User: I have a 93-residue minibinder modelled against the small ribosomal subunit protein uS4. What surface does it cover? The sequences are these.

Target, uS4: MGDPKKPKKKYKGPRHPWQKQRLEEERELRQLYGYKNKKELWKMESILRRYRAQARRLIGARTKEAEKEKKQLLDSLYRLGFLEKDAKLDDVLSLTIKDIMERRLQTMLFRKKLANSIKHARQLITHGHVIVGEKVITSPSFLVPRAMENKIRVRKVGG

Starting binder: SEIEKVKEKKKKVVEKVEELLNSEEFKKMSKLQVLNAAIDKIFPLAEGKVSSAQEKQIEKMYKKSKSKEEFLKKFKKWASEYLDSKIEELKEQ

Predicted complex (target, then binder):
């Protein structure tokens, strides 16, 4: 036995503009980067959020300790391939989730044409066919450091 | 219920903003410190998994606001409207 159908509710206030954009952006990201679940997205968002939070707190700081932390942050982001050597704190706040996703091993394999598709890249990695430096990496979400970006290879697939 | 959970989140966000506005700590905070509190402490009460896009929207409000008071009032309205939108979506199910 079902309840009577509720009347349609008329929304009279302004809609929150970013909610629609968020849903569409997340769908686009999944299509572009081929991750399987929302946990993979949120791991990357969490990483970006930590860097952004650190940058926001350092922008206003002028102590010797703050200048050291600024250099350490920017050096780390350079080594991870997110920013260039001459970047500033404002550049950290301009980073997007796509910038983070481009450093995923799955993405880089596809971009370097070592895989035929983003899905193929994921399969190669999870089945243990991808080597970064001298180690087999089986995590598609592995963030490839700048130093390792030219040391990615796919070992021969046995028949 | 999911609707009641979202209503509780809205209440917590509004209460936290009002608590901050009336605090002695607020009088000593810079505009930037208020931004950091909104993003790092208050909005997570509304959104357990805050996205970088959401943070950028809050930062945009901050940049457009003339004062920390104006920013925080805009932020409260914006977050409240977000949660009201969630409640409306749940009612349409």
């Amino acid at each position: 036995m079902g309840d009577p159908k509720k009347p349609k509710k008329k929304y009279k206030g302004p809609r929150h503009p970013w909610q629609k954009q968020r849903l569409e952006e997340e769908r686009e990201l999944r299509q572009l980067y081929g991750y399987k679940n929302k946990k993979e997205l949120w791991k990357m968002e969490s990483i970006l959020r930590r860097y952004r939070a650190q940058a926001r707190r350092l922008i206003g700081a002028r102590t010797k300790e703050a200048e050291k932390e600024k250099k350490q942050l920017l050096d780390s982001l350079y080594r991870l391939g997110f920013l260039e050597k001459d970047a500033k704190l404002d550049d950290v706040l301009s980073l997007t989730i796509k910038d983070i996703m481009e450093r995923r091993l799955q993405t880089m394999l596809f971009r370097k044409k070592l895989a035929n598709s983003i899905k193929h890249a994921r399969q190669l990695i999870t089945h243990g066919h991808v080597i970064v430096g001298e180690k087999v990496i089986t995590s598609p979400s592995f963030l490839v450091p700048r130093a390792m970006e030219n040391k990615i290879r796919v070992r021969k697939v046995g028949g | 219920s999911e609707i009641e959970k979202v209503k509780e989140k809205k209440k917590k966000v509004v209460e936290k903003v009002e608590e901050l506005l009336n605090s002695e700590e607020f009088k000593k905070m810079s505009k930037l410190q208020v931004l950091n509190a909104a993003i790092d402490k208050i909005f997570p009460l509304a959104e357990g998994k805050v996205s970088s896009a959401q943070e950028k929207q809050i930062e945009k409000m901050y940049k457009k606001s003339k004062s920390k008071e104006e920013f925080l009032k805009k932020f409260k309205k914006w977050a409240s409207e977000y949660l009201d939108s969630k409640i409306e979506e749940l009612k349409e199910q």

Reply: It covers a strongly basic patch. Target helices supply a row of arginines, R49, R52, R56 and R57, with R22 nearby. Beside them lie acidic E25 and E45 and an exposed aromatic, W18, while a loop from Y11 to H16 borders one edge. The binder brings helices 3, 4 and 5 and the loop before helix 4. Both the structures and the direction of every binding change are computed predictions, unconfirmed by measurement.

User: The first step makes three swaps: K49Y in the loop, A53K in helix 4 and E89H in helix 5. What happens?

Reply: At the start, binder K49 bonds through its backbone to target R22 and lies against W42. A53 only grazes E25, and E89 hydrogen-bonds to Q19. The trio is predicted to bind far more weakly, so the starting design stays the best so far. The model finds no dependable placement for the variant, so its new contacts can't be read. Tyrosine's bulk at 49 may be awkward in that loop, but the swaps came together and none can be singled out.

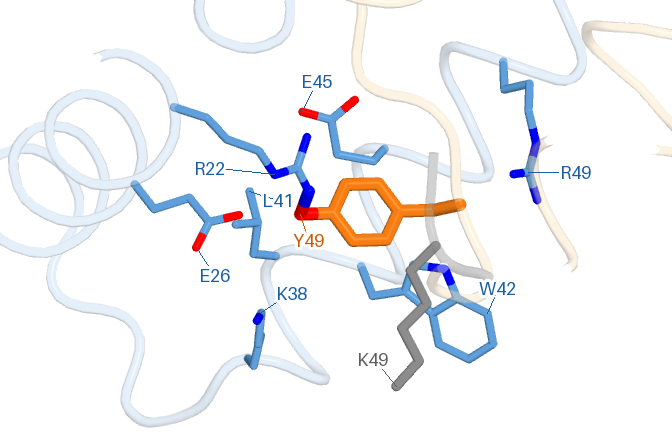
K49Y, with the old side chain in gray, the new one in orange and target residues including R22, W42 and E45 in blue. Only one of the repeated predictions is pictured each time, with dashes for its possible hydrogen bonds; some don't hold up in repeat predictions, and the text doesn't count them.

User: Next, from the same design: V50A in the loop, Q54G in helix 4 and K91R in helix 5?

Reply: V50 lightly touches target W42 and R49, Q54 hydrogen-bonds to R22 and rests on it, and K91 has no steady contact. This step is disfavored by the calculation, by a plain margin, and is not kept. A50 gains a backbone bond to R49, but G54 merely brushes W18, and K49 loses its backbone bond to R22. Glycine has no side chain to hold R22, which probably hurts.

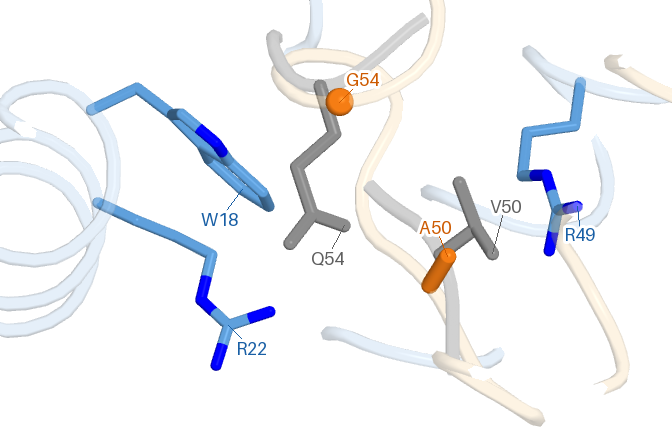
V50A and Q54G beside target W18, R22 and R49.

User: And L35P in helix 3, K49G in the loop and E81Q in helix 5?

Reply: L35 sits lightly near target R56, K49 has its R22 and W42 contacts, and E81 is just within reach of H16. The combination is expected to reduce affinity severely, and the starting design remains the reference. No trustworthy pose emerges, so contacts offer no explanation. One suspicion is the proline, which generally fits poorly inside a helix.

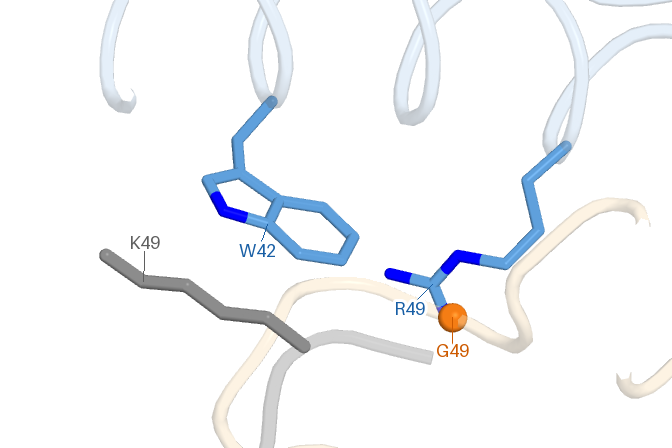
K49G laid onto the earlier design's pose, near target W42 and R49.

User: What about L32V in helix 3 with A53G and Q54N in helix 4?

Reply: L32 makes slight contact with target R56 and G60, A53 grazes E25, and Q54 holds R22. By the score, the variant is far inferior, so nothing carries forward. Its position on the target is too uncertain to interpret. Asparagine is shorter than glutamine and may not reach R22 as well, though that is only one of three changes.

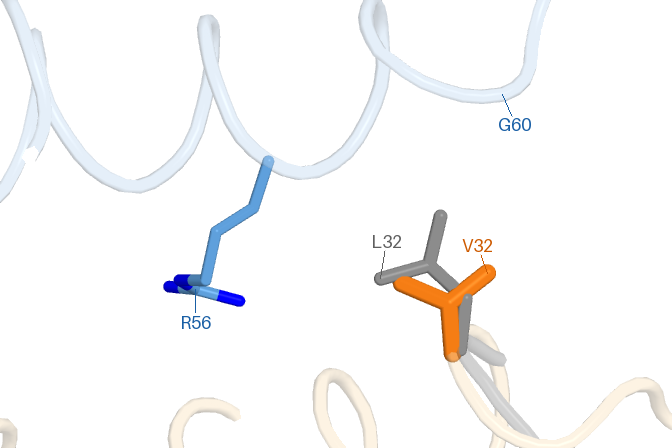
L32V laid onto the earlier design's pose, near target R56 and G60.

User: Now N36D in helix 3, with Q54A and K56N in helix 4?

Reply: N36 hydrogen-bonds to target R56, and Q54 engages R22. K56 is mixed: it lies against R52 despite the like charge, and its side chain bonds to the backbone of L95. Binding is predicted to diminish greatly, and the best design so far is unchanged. The modelled complex is again unreliable. An acid near R56 sounds helpful, so N36D is not an obvious culprit; alanine at 54, unable to hydrogen-bond through its side chain, is a likelier one.

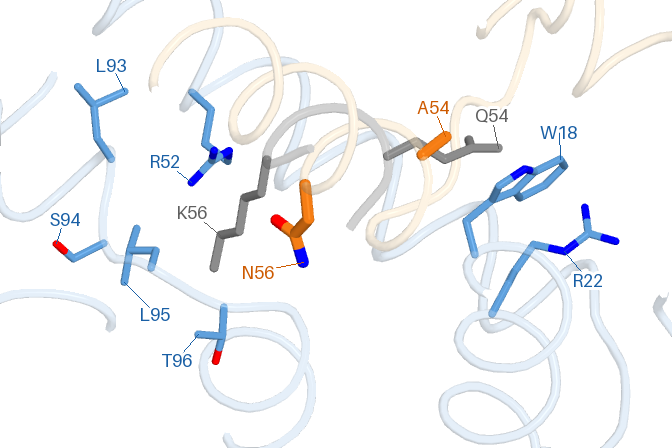
Q54A and K56N near target W18, R22, R52 and L95.

User: Then L35E in helix 3, E55Y in helix 4 and Y82V in helix 5?

Reply: L35 is a minor neighbour of target R56. E55 pairs with R52 and lies along R49, while Y82 stacks its bulk on W18 and Q19. The calculation strongly disfavors this set, which is dropped. With no settled pose, the new contacts stay unknown. Tyrosine at 55 removes a negative charge from among arginines, a plausible cost.

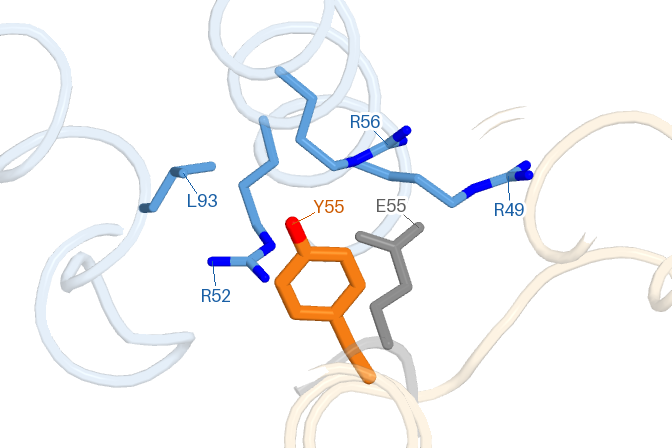
E55Y laid onto the earlier design's pose, near target R49, R52 and R56.

User: Suppose position 55 changes more gently: E55Q, alongside E89H and E92D in helix 5?

Reply: E55 has the same arginine contacts, E89 bonds to target Q19, and E92 touches nothing steadily. Even so, the variant is predicted to bind much more weakly, and the starting design stands. The model can't place it with confidence. Glutamine nearly matches glutamate in size but lacks its charge, so the lost charge may matter, if E55Q is to blame at all.

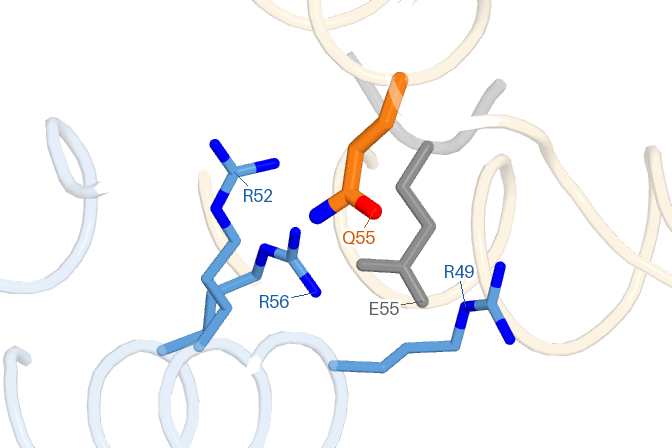
E55Q near target R49, R52 and R56.

User: Next come I39W in helix 3, E47L in the loop and E59D in helix 4.

Reply: I39 rests on target R56, E47 forms a salt bridge with R22, and E59 does so with R52 and R56. Affinity is expected to fall by a wide margin, leaving the best design so far as it was. No pose is firm enough to describe. E59D preserves charge, whereas E47L discards it opposite R22, perhaps the greater loss.

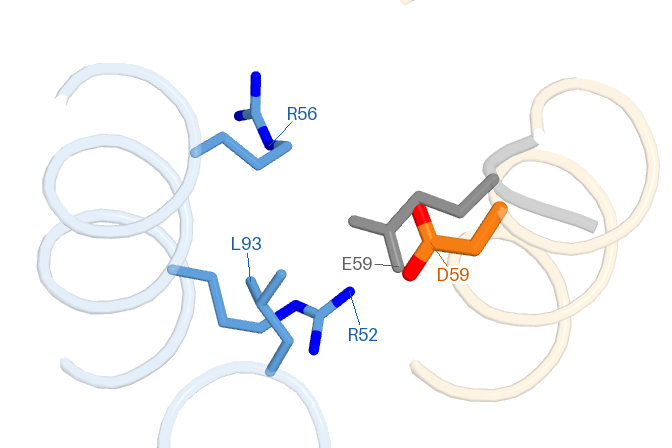
E59D laid onto the earlier design's pose, near target R52, R56 and L93.

User: From the starting design again: D40E in helix 3, G48K in the loop and W78E in helix 5?

Reply: D40 pairs with target R56 and R57, G48 has no steady contact, and W78 lies against W18. This variant is superior by the score, plainly so, and becomes the best design so far. E40 keeps both salt bridges, and K48 still touches nothing. E78 hydrogen-bonds to H16 while staying against W18, and binder I58 and M61 now pack there too. E55 also gains a salt bridge to R56. The added polar and nonpolar contacts probably help together; which swap matters most is unresolved.

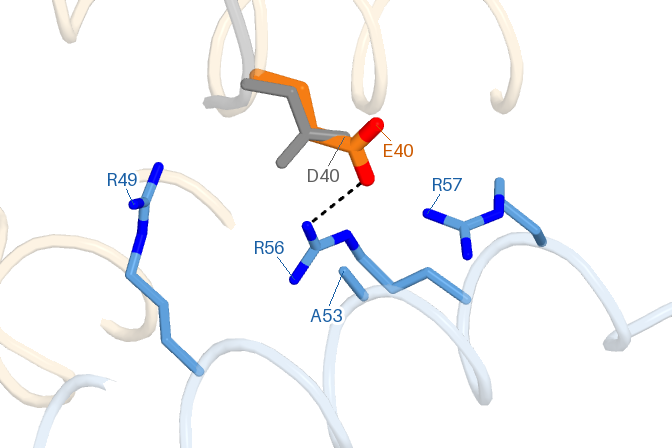
D40E near target R49, A53, R56 and R57.

User: Building on that, what do I39L and E40Q in helix 3 do with Y82R in helix 5?

Reply: I39 lies on target R56, E40 bridges R56 and R57, and Y82 covers H16, W18 and Q19. The result is far inferior by the score, so the D40E, G48K, W78E design is retained. L39 still covers R56, but Q40 has only slight contact with A53 and R56, and R82 keeps W18 alone. Elsewhere, Q54 no longer packs on R22, nor M61 on W18. Losing the negative charge at 40 is a likely contributor.

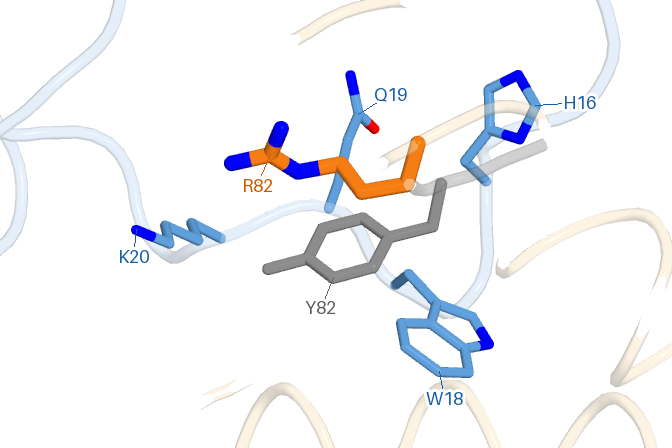
Y82R near target H16, W18, Q19 and K20.

User: And V50S in the loop, with F75K and A79S in helix 5?

Reply: V50 packs on target R49, F75 on W18, and A79 sits at W18's margin. Binding is predicted to weaken sharply, and the variant is set aside. S50 makes a backbone bond to R49, but K75 and S79 hold no steady contact. Binder F43 and Q57 also come away from W18. Trading an aromatic for a charged lysine probably undermines the nonpolar cluster around that tryptophan.

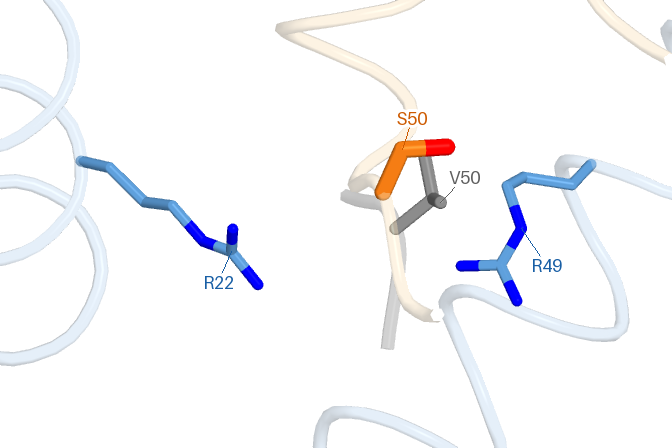
V50S near target R22 and R49.

User: How about N36H in helix 3, E47D in the loop and S85L in helix 5?

Reply: N36 bonds to target R56, E47 pairs with R22, and S85 lies loosely near R15, H16 and Q19. The set is heavily disfavored by the calculation, so the best design so far persists. H36 moves to R57, L85 packs on Q19, and D47 reaches nothing steadily. Q54 loses R22 as well, and E40 loses R57. Aspartate keeps the charge but is shorter, which may explain the missing salt bridge at 47.

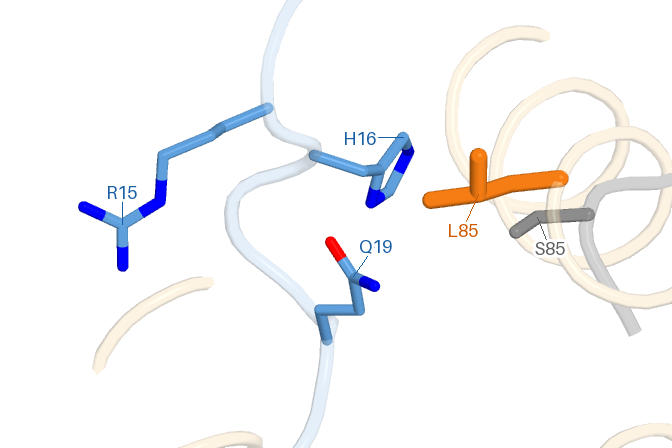
S85L near target R15, H16 and Q19.

User: Then S52Y and M61F in helix 4, plus E78L in helix 5?

Reply: S52 hydrogen-bonds to target E45 and touches L48, M61 packs on W18, and E78 joins H16 to W18. A large loss of affinity is expected, and none of these swaps is kept. Y52 spreads over E45, L48, R49 and I97 without the hydrogen bonds to E45. F61 has no steady contact, and L78 keeps W18 but not H16. More surface contact at 52 seemingly doesn't repay the lost polar bonds.

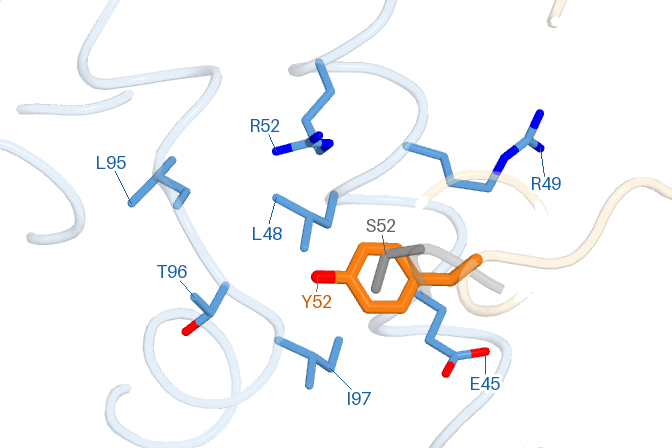
S52Y near target E45, L48, R49 and I97.

User: What if I39L in helix 3 joins A53K in helix 4 and E89H in helix 5?

Reply: I39 packs on target R56, A53 skims Q21 and E25, and E89 bonds to Q19. This combination is predicted to boost binding, by a plain margin, and is now the best design so far. L39 adds a backbone bond to R49, and K53 forms a salt bridge with E25. H89 lies against K12 and R15 and bonds to the backbone of G13. Opposite charges at K53 and E25 offer a sensible reason, though credit is shared. A53K and E89H also appeared in the first step, so neither need have caused its poor result.

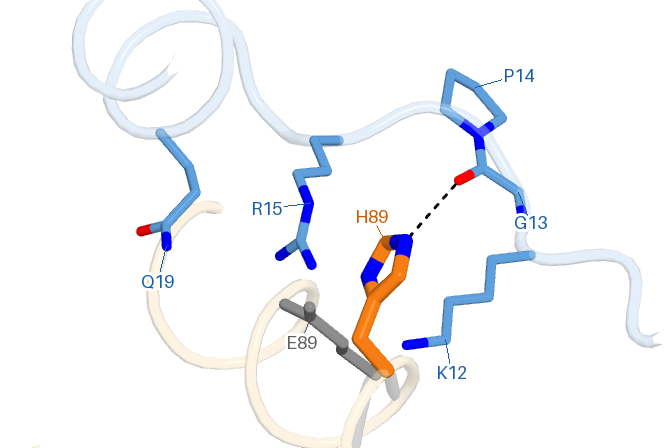
E89H near target K12, G13, R15 and Q19.

User: From this new reference: L32E in helix 3, S51D in the loop and Q57S in helix 4?

Reply: L32 packs on target I59 and S51 on R22. Q57 lies on W18 and bonds to Q21 and the backbone of P17. The variant is predicted to bind far more weakly, so the reference holds. E32 loses steady contact, S57 bonds only to W18, and D51 turns to K20. E47 and K49 shift from R22 to K20 too, while K53 no longer packs on E25. The new acid beside basic K20 may help draw the loop away from its earlier partner.

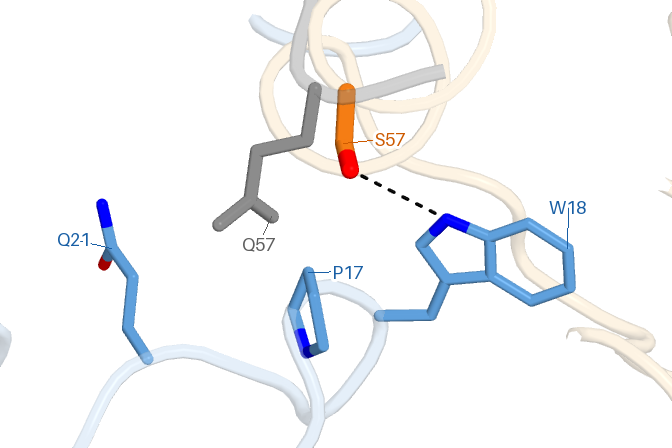
Q57S near target P17, W18 and Q21.

User: So which design is the overall best, and what does it teach?

Reply: It is the one carrying I39L, D40E, G48K, A53K, W78E and E89H, predicted to bind far more tightly than the start.

Best binder: SEIEKVKEKKKKVVEKVEELLNSEEFKKMSKLQVLNAALEKIFPLAEKKVSSKQEKQIEKMYKKSKSKEEFLKKFKKEASEYLDSKIEHLKEQ

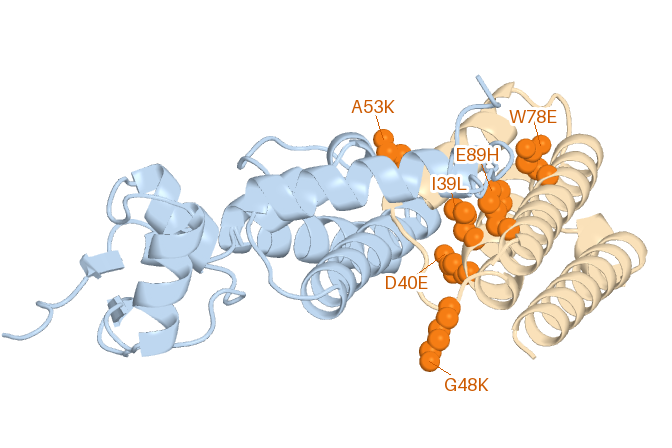
The whole complex, with uS4 in pale blue, the binder in pale orange and the side chains that differ from the start as orange spheres.

User: What does this target want from a binder, then?

Reply: The predictions favor acids facing the arginines: glutamate at binder positions 40, 55 and 59 for R49, R52, R56 and R57, and at 47 for R22. Sets that removed the charge at 40, 47 or 55 all fared badly, as did those with the shorter aspartate at 47 or 59, though always alongside other swaps.

Around W18, they favor nonpolar side chains at 43, 58, 61 and 75, with tyrosine at 82. Glutamate at 78 can add H16 to that contact. Glutamine suits 54 and 57, where it reaches R22 and Q21 respectively, and small serine at 52 suits E45. Lysine at 53 matches E25, and histidine at 89 can use the loop at K12, G13 and R15.

What to avoid is neutralizing the acids, putting lysine at 75 against W18, or trimming Q54. Because swaps came in groups, these are leanings for each position, not proofs.